# Reading an antibody interface with ribosomal protein bL12

Our target is large ribosomal subunit protein bL12 from Legionella pneumophila: MAVSKNEILETISNMTVMEVVELIEAMEEKFNVSAAAAAVAVAAPAAGAGAAAAEEQTEFTVVMTSFGSNKVNVIKAIRGITGLGLKEAKDLVEGAPSTVKEGVSKDEAASIKKELEEAGATVEVK

Our starting binder is an antibody Fv: VH: QVQLVQSGAEVKKPGSSVKVSCKASGYTFNFYSISWVRQAPGQGLEWIGGIILLYNYINYNAKFQGRVTITVDKSTTTAYMELSSLRSEDTAVYFCARIGTYTRYNYMDVWGQGTTVTVSS VL: DIQMTQSPSSLSASVGDRVTITCKASQSIEKYLAWYQQKPGKAPKFLIYAASSLASGVPDRFSGSGSGTDFTLTISSLQPEDFATYFCQQQYNGKSTFGQGTKLEIK

Here is the predicted structure of the unmutated complex.
């Protein structure tokens, strides 16, 4: 009796936060591994009230992975988005991959991504 | 509910220091910035400085550079502003404010209730 | 530093009036301008960002306009709760400055 990848995903998606924590602990014990490196890979679902996992992600992180070939335009956009001074914005851009914003809505993340991509950057929303 | 709660009123002598606290609740503290603004009696608003928590970046109004220190304690979600070498002109209501995360524009969307600091001999 | 100059410094008006408050920046701040309302003994209340965008829950009788150096806040039909002091604020270059304020009083 084989359990498909999609069945596993569906089952996990219906678990409470405590059930997921228990599953992680059981997997760590079974496979003799640490989930510390994978903790960032668990999409941070909105904390559910324990019973049903009707979760929709409400807070997003915008990461600029590369400034591309037009660094000056990307710096200008980053100044406007972050409120940083020119030097600090330049350092952020040159230090890519770098986090641009956290805790923003889906629409805000999409707008920031669009603006940075139009300036020439490569952007990931997670 | 997003809320900033400030420490109580203070009466100080000239030459001393004051440290005002600003306890944040109802949101993810590390994702937002905190600004400090003061208002002398009958006067307008004056920006003191702020911290962008995401970058650990602090910026001060040049008028206060050298007298003001902004710090945060992330474990208690509390921001602090300390102003030293107090003078009578520093008598004001001191506000903390959270910086909103609307797209390209950062503004003070939630304000603390204010802390009255009186400097008198 | 970018200086923000509001005018008028005070204004008397009646309920139902249309009022206009202006704010001038010493250099271009594009659209990095916000407006706040403050009542005596209270913290300021956020009204408008990006020169013209209303904050959540702000009545549509408030409007903002302008870009560059010249900005305007308009209240199309004053209500009793609108009598307050109004401030503009810029944050174009990573620092912030406020206008001196405009006190709107009942006539």
């Amino acid at each position: 009796m084989a359990v498909s990848k999609n069945e596993i995903l569906e089952t996990i998606s219906n678990m409470t936060v405590m059930e997921v924590v228990e599953l992680i602990e059981a997997m760590e014990e079974k496979f003799n591994v640490s989930a510390a490196a994978a903790a960032v890979a668990v999409a941070a679902p909105a904390a559910g009230a324990g019973a049903a996992a009707a979760e929709e992600q409400t807070e997003f992180t915008v990461v600029m992975t590369s400034f591309g070939s037009n660094k000056v335009n990307v710096i200008k956009a980053i100044r406007g988005i972050t409120g940083l001074g020119l030097k600090e914005a330049k350092d952020l851009v040159e230090g890519a991959p770098s986090t641009v914003k956290e805790g923003v809505s889906k629409d805000e993340a999409a707008s920031i991504k669009k603006e940075l991509e139009e300036a020439g950057a490569t952007v990931e929303v997670k | 509910q997003v809320q900033l709660v400030q420490s109580g009123a203070e009466v100080k002598k000239p030459g001393s220091s004051v440290k005002v606290s600003c306890k944040a609740s109802g949101y993810t503290f590390n994702f937002y910035s905190i600004s400090w603004v003061r208002q002398a009696p009958g006067q307008g608003l004056e920006w003191i400085g702020g911290i962008i928590l995401l970058y650990n970046y602090i910026n001060y109004n040049a008028k206060f550079q050298g007298r003001v220190t902004i710090t945060v304690d992330k474990s208690t979600t509390t921001a602090y502003m300390e102003l030293s070498s107090l003078r009578s002109e520093d008598t004001a209501v001191y506000f903390c404010a959270r910086i909103g995360t609307y797209t390209r524009y950062n503004y003070m969307d939630v304000w603390g209730q204010g802390t009255t600091v009186t400097v008198s001999s | 530093d970018i200086q923000m100059t509001q005018s008028p410094s005070s204004l008397s008006a009646s309920v139902g009036d249309r009022v206009t408050i202006t704010c001038k920046a010493s250099q271009s701040i594009e659209k990095y301008l916000a407006w706040y309302q403050q009542k005596p003994g209270k913290a300021p209340k956020f009204l408008i960002y990006a020169a013209s965008s209303l904050a959540s829950g702000v009545p549509d009788r408030f409007s903002g306009s302008g870009s560059g150096t010249d900005f305007t806040l308009t209240i199309s039909s004053l209500q009793p709760e609108d009598f307050a002091t109004y401030f503009c604020q810029q944050q174009y270059n990573g620092k912030s400055t406020f206008g001196q304020g405009t006190k709107l009083e009942i006539k």

At the site, CDR-H2 lies against target Leu84 and Leu92, CDR-H1 meets target Glu102, and CDR-H3 reaches the helix bearing target Glu108, Ser111 and Glu115. Numbering runs sequentially along each chain. Every structure and binding effect here is computed, not measured.

## 1. Heavy-chain N30S and F31G

This pair outperforms the starting design in silico. In CDR-H1, heavy-chain Phe31 rests against target Glu102 and Gly103, while heavy-chain Asn30 has no stable partner. Their smaller replacements only graze target Glu102, but heavy-chain Thr28 gains a hydrogen bond to target Glu59. The loop may settle differently, though we cannot credit either substitution alone. We carry both forward.

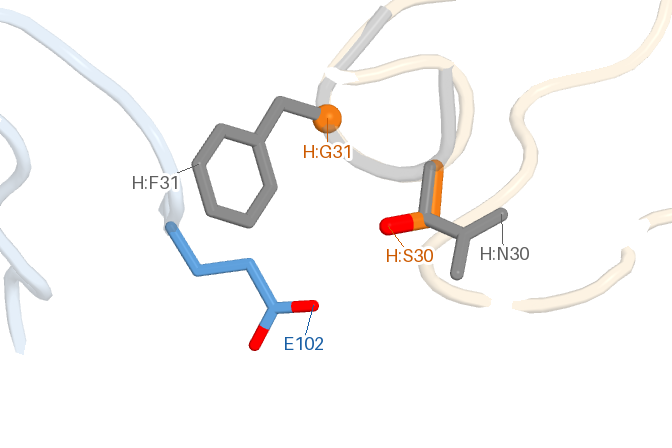
Heavy-chain N30S and F31G near target Glu102, with the old binder overlaid on the new pose, old side chains gray, new ones orange and target residues blue. Here and below, any dashes link polar atoms that lie close in one sampled model; the text follows the consensus of the predictions, so the two can differ.

## 2. Heavy-chain Y57V

Predicted binding is about the same. In CDR-H2, tyrosine touches target Leu84 and Glu88, whereas valine keeps only the leucine, and contacts shift around CDR-H3. Perhaps that hydrophobic contact is enough here. We keep tyrosine.

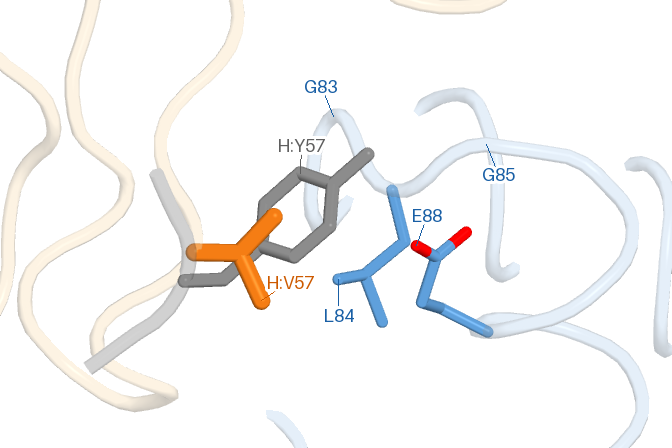
Heavy-chain Y57V beside target Leu84 and Glu88.

## 3. Light-chain Y32F

The model sees little difference. Either ring in this CDR-L1 position lies against target Gly80, which suggests that the hydroxyl contributes little. The best design so far stands.

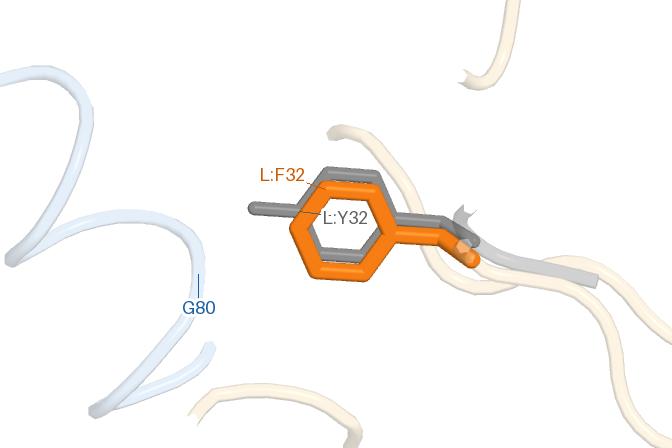
Light-chain Y32F beside target Gly80.

## 4. Light-chain G94L

This substitution is predicted to impair binding. The CDR-L3 glycine just brushes target Gly83, and with leucine the model cannot place the binder reliably. The loop may need glycine's small size or backbone freedom, so glycine stays.

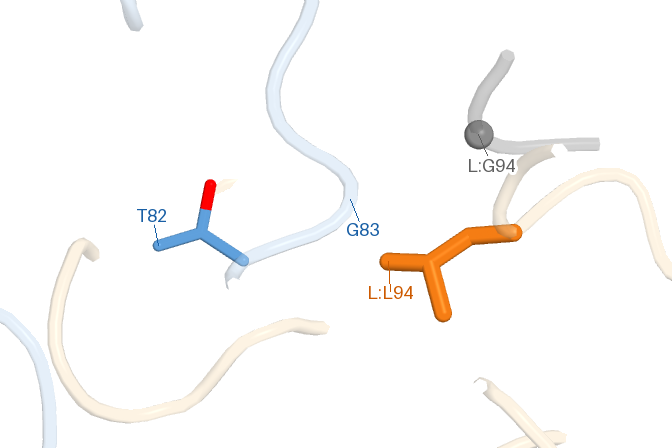
Light-chain G94L near target Thr82 and Gly83, with the old binder overlaid on the new pose.

## 5. Heavy-chain I52V

Here we get a predicted gain. Isoleucine contacts target Gly83 and Leu84, while valine, one carbon smaller, contacts target Thr82 and Gly83. Nearby, heavy-chain Tyr57 gains a hydrogen bond to the backbone of target Gly85. Trimming the side chain plausibly lets CDR-H2 fit this target loop more closely. Valine goes forward.

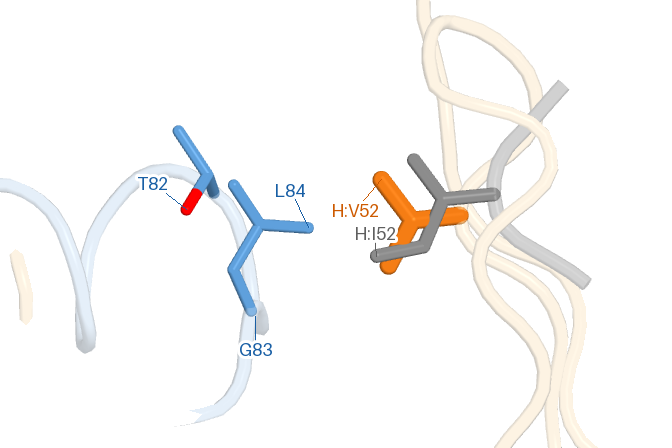
Heavy-chain I52V beside target Thr82, Gly83 and Leu84.

## 6. Heavy-chain S30Y and Y57D

By the model, this mutant is far less likely to bind. It replaces a serine that hydrogen-bonds to target Glu102 and a tyrosine that covers target Leu84 and Glu88. Aspartate could be repelled by that Glu88, but with paired substitutions and no dependable structure, the cause remains open. We keep neither.

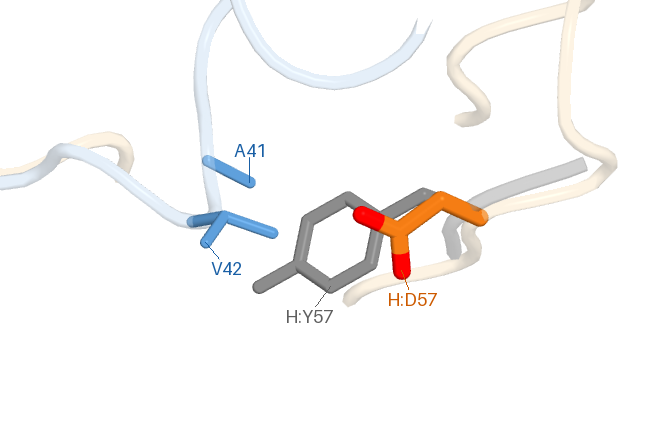
Heavy-chain Y57D with target Ala41 and Val42, the old binder overlaid on the new pose.

## 7. Light-chain N93D

This one is neutral in silico. Asparagine and aspartate both merely skim target Arg79 from CDR-L3. An opposite charge nearby does not guarantee a salt bridge, and none appears. Asparagine stays.

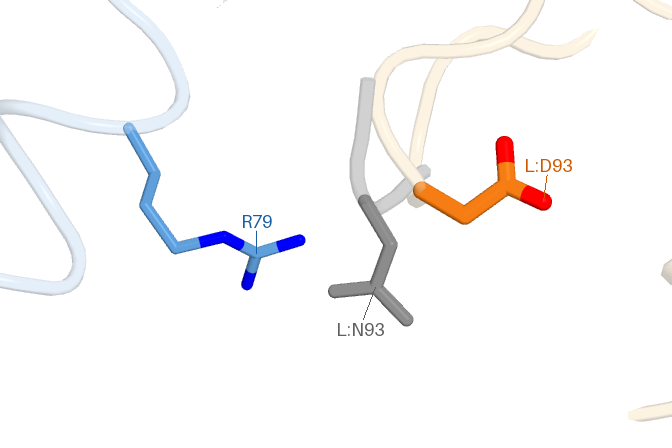
Light-chain N93D near target Arg79.

## 8. Heavy-chain L54H and light-chain K95I

The result is a large predicted loss, with no reliable placement of the binder. The leucine lies against target Lys101 and Glu102, while the lysine has no lasting target contact. We might suspect that the more polar histidine fits this target strand poorly, but the pair cannot establish that. Both are set aside.

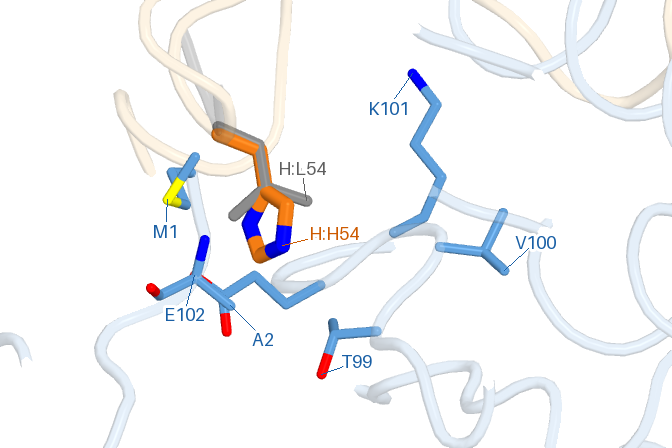
Heavy-chain L54H with target Thr99, Val100, Lys101 and Glu102.

## 9. Heavy-chain Y32I and R104N

This mutant underperforms badly in silico, and its structure is uncertain. Beforehand, the tyrosine touches target Val104 and hydrogen-bonds to target Glu108, while the arginine forms a salt bridge with target Glu115. Isoleucine has no hydroxyl and asparagine no charge, so both links to the acidic helix may suffer. Neither goes forward.

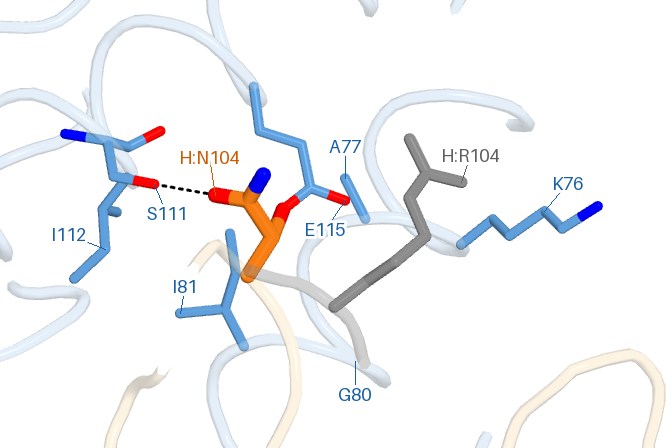
Heavy-chain R104N among target Lys76, Ala77, Gly80 and Glu115.

## 10. Heavy-chain T103G

The model predicts a large gain. Threonine makes only glancing contact with target Gly80, Ile81, Ser111 and Glu115. Glycine instead hydrogen-bonds through its backbone to target Ser111, and heavy-chain Thr101 now nestles against target Ile81 and Ile112, although some contacts elsewhere disappear. Removing a side chain probably lets CDR-H3 seat itself better against the two helices. Glycine joins the best design so far.

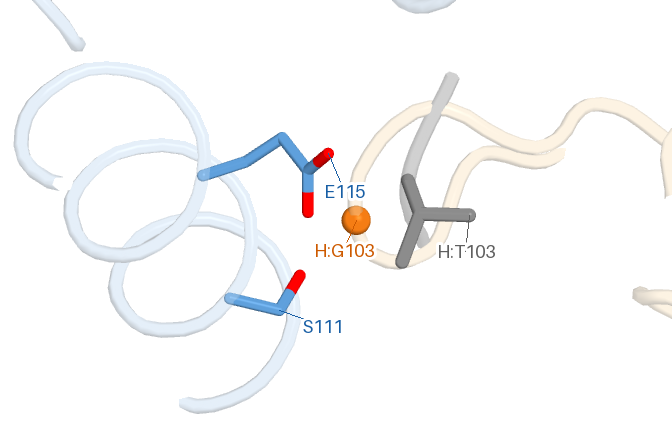
Heavy-chain T103G beside target Ser111 and Glu115.

## 11. Heavy-chain Y27N and G103S

Together, these leave predicted binding level. Asparagine hydrogen-bonds to target Glu59, which tyrosine hardly reaches. Serine keeps the backbone bond to target Ser111 and adds a hydrogen bond to target Glu115. However, heavy-chain Tyr32 loses its contact with target Val104 and its bond to target Glu108, so the effects may cancel. We adopt neither.

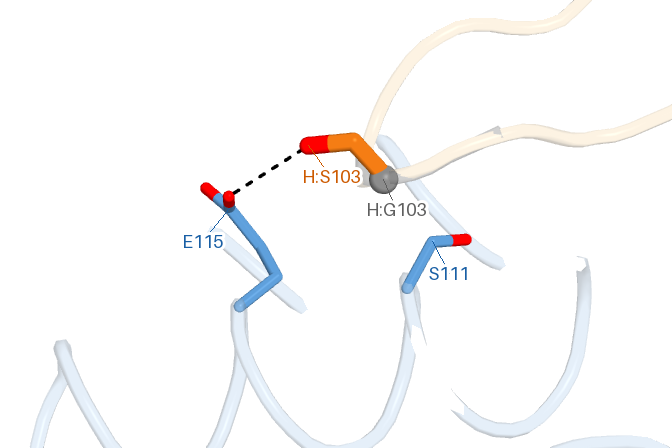
Heavy-chain G103S beside target Ser111 and Glu115.

## 12. Heavy-chain V52R and R104Y

This pair is predicted to impair binding severely. At heavy-chain position 52, contact with target Leu84 gives way to a hydrogen bond to the backbone of target Thr82. At heavy-chain position 104, tyrosine still touches target Glu115 but cannot form the salt bridge. Heavy-chain Tyr55 also loses contact with target Leu92. Either substitution could be responsible, and both are dropped.

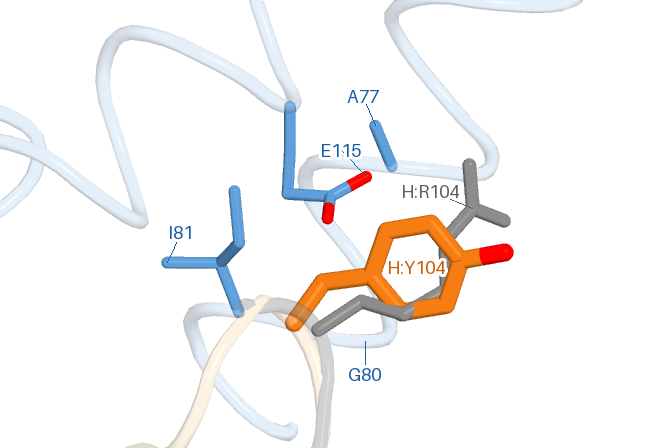
Heavy-chain R104Y near target Ala77, Ile81 and Glu115, with the old binder overlaid on the new pose.

## 13. Heavy-chain Y57V

On the updated design, this substitution again makes little predicted difference. Valine touches both target Leu84 and Glu88 but lacks tyrosine's hydrogen bond to the backbone of target Gly85. That bond appears dispensable, though tyrosine remains in our design.

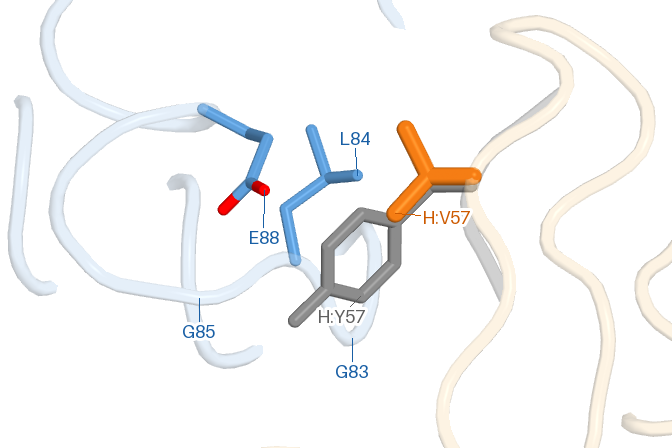
Heavy-chain Y57V beside target Leu84, Gly85 and Glu88.

## 14. Heavy-chain Y102R

In silico, we have a tie. Arginine rests against target Ser111 just as tyrosine does, finding no salt bridge despite the acidic helix. This CDR-H3 contact seems not to require a ring. The best design so far is unchanged.

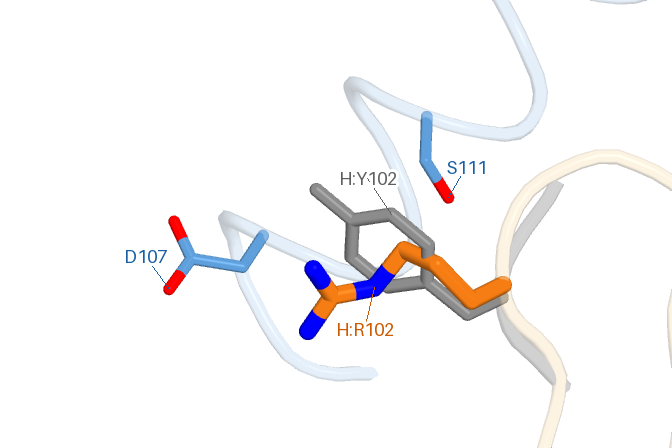
Heavy-chain Y102R near target Asp107 and Ser111.

## 15. Heavy-chain R104S

We see a slight predicted loss. Serine gives up contact with target Ala77 and trades the salt bridge to target Glu115 for a hydrogen bond. Keeping a polar link may soften the cost of losing the charge. Arginine stays.

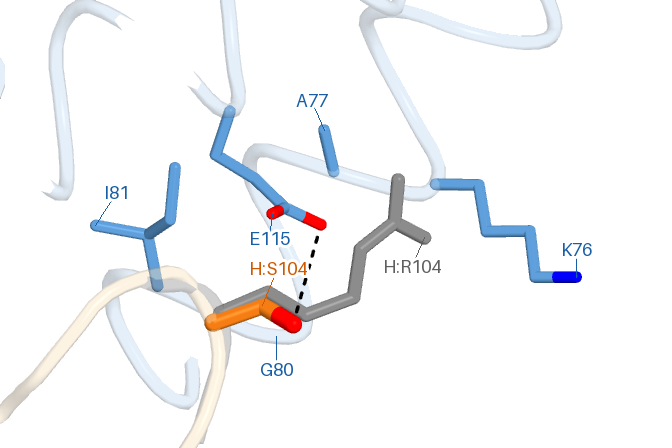
Heavy-chain R104S near target Ala77, Gly80 and Glu115.

## 16. Heavy-chain Y57K

This mutant is less likely to bind, by the model. Lysine still touches target Leu84 and even forms a salt bridge with target Glu88. It loses the bond to target Gly85, but so does valine without penalty, so the contacts do not explain the result. Perhaps holding a charge beside the leucine is costly. We retain tyrosine.

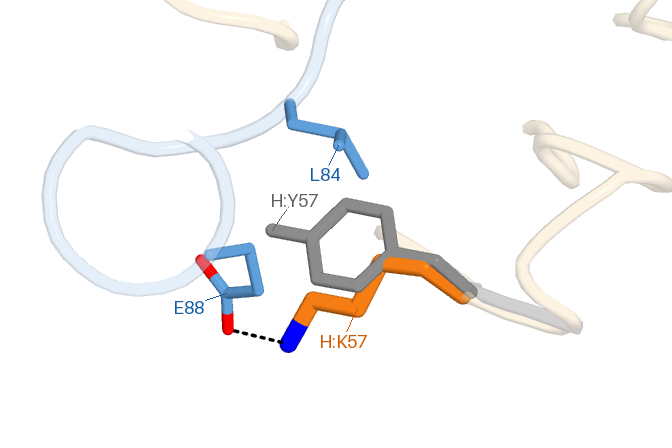
Heavy-chain Y57K near target Leu84 and Glu88, with the old binder overlaid on the new pose.

## 17. Heavy-chain N106Y

The predicted loss is large. Asparagine hydrogen-bonds to the backbone of target Gly80, and tyrosine adds bonds to the backbone of target Arg79 and Gly83. Yet heavy-chain Thr101 loses target Ile81 and Ile112, and heavy-chain Arg104 loses target Ala77. The bulky ring may win local contacts by unseating the rest of CDR-H3. We keep asparagine.

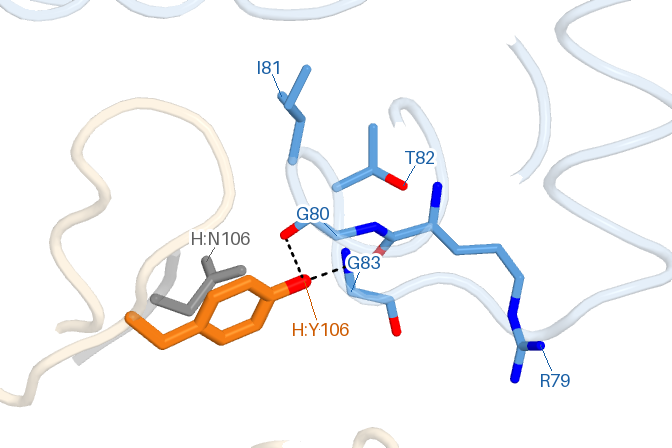
Heavy-chain N106Y beside target Arg79, Gly80 and Gly83.

## 18. Heavy-chain R104Y

On its own, this substitution greatly underperforms in silico. Tyrosine keeps target Ala77, loses target Gly80, and replaces the salt bridge to target Glu115 with a hydrogen bond. Serine also lacks the charge and costs much less, so the rigid ring is probably a poor fit between these helices. Arginine remains.

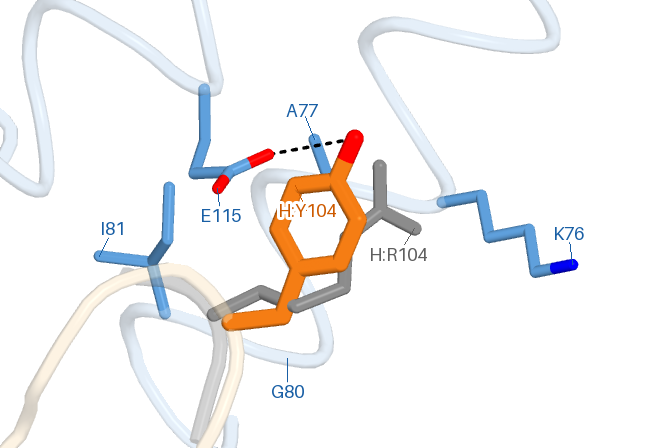
Heavy-chain R104Y among target Ala77, Gly80 and Glu115.

## What this target wants

The overall best is mutant 10, which carries heavy-chain N30S, F31G, I52V and T103G and far outperforms the start in silico: VH: QVQLVQSGAEVKKPGSSVKVSCKASGYTFSGYSISWVRQAPGQGLEWIGGIVLLYNYINYNAKFQGRVTITVDKSTTTAYMELSSLRSEDTAVYFCARIGTYGRYNYMDVWGQGTTVTVSS VL: DIQMTQSPSSLSASVGDRVTITCKASQSIEKYLAWYQQKPGKAPKFLIYAASSLASGVPDRFSGSGSGTDFTLTISSLQPEDFATYFCQQQYNGKSTFGQGTKLEIK

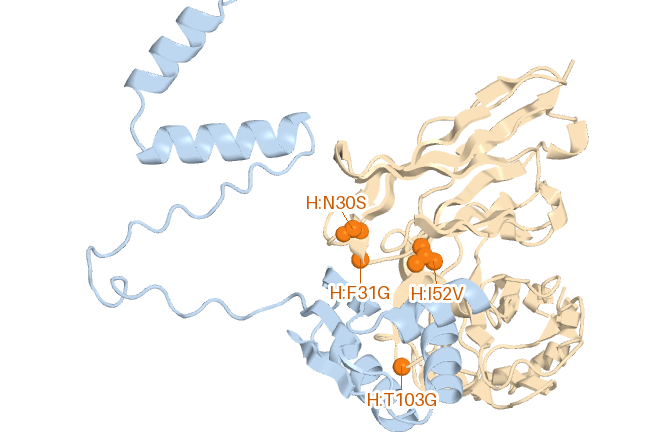
The final complex, with the target pale blue, the binder pale orange and side chains that differ from the start as orange spheres.

In CDR-H3, the predictions favor glycine at heavy-chain position 103, with heavy-chain Thr101 against target Ile81 and Ile112. They also favor heavy-chain Arg104 paired with target Glu115, and a compact heavy-chain Asn106 bonding to the backbone of target Gly80.

In CDR-H2, they favor uncharged side chains around target Leu84: valine at heavy-chain position 52, and tyrosine or valine at 57. Heavy-chain Leu54 and Tyr55 also carry the modelled interface, though neither is varied alone. In CDR-H1, small residues at heavy-chain positions 30 and 31 are favored as a pair, with heavy-chain Tyr32 reaching target Glu108. The light chain tolerates conservative substitutions at 32 and 93.

The predictions argue against tyrosine at heavy-chain 104 or 106, leucine at light-chain 94, and lysine, possibly any charge, at heavy-chain 57. Overall, they seem to reward a well-seated loop more than an extra bond from one side chain.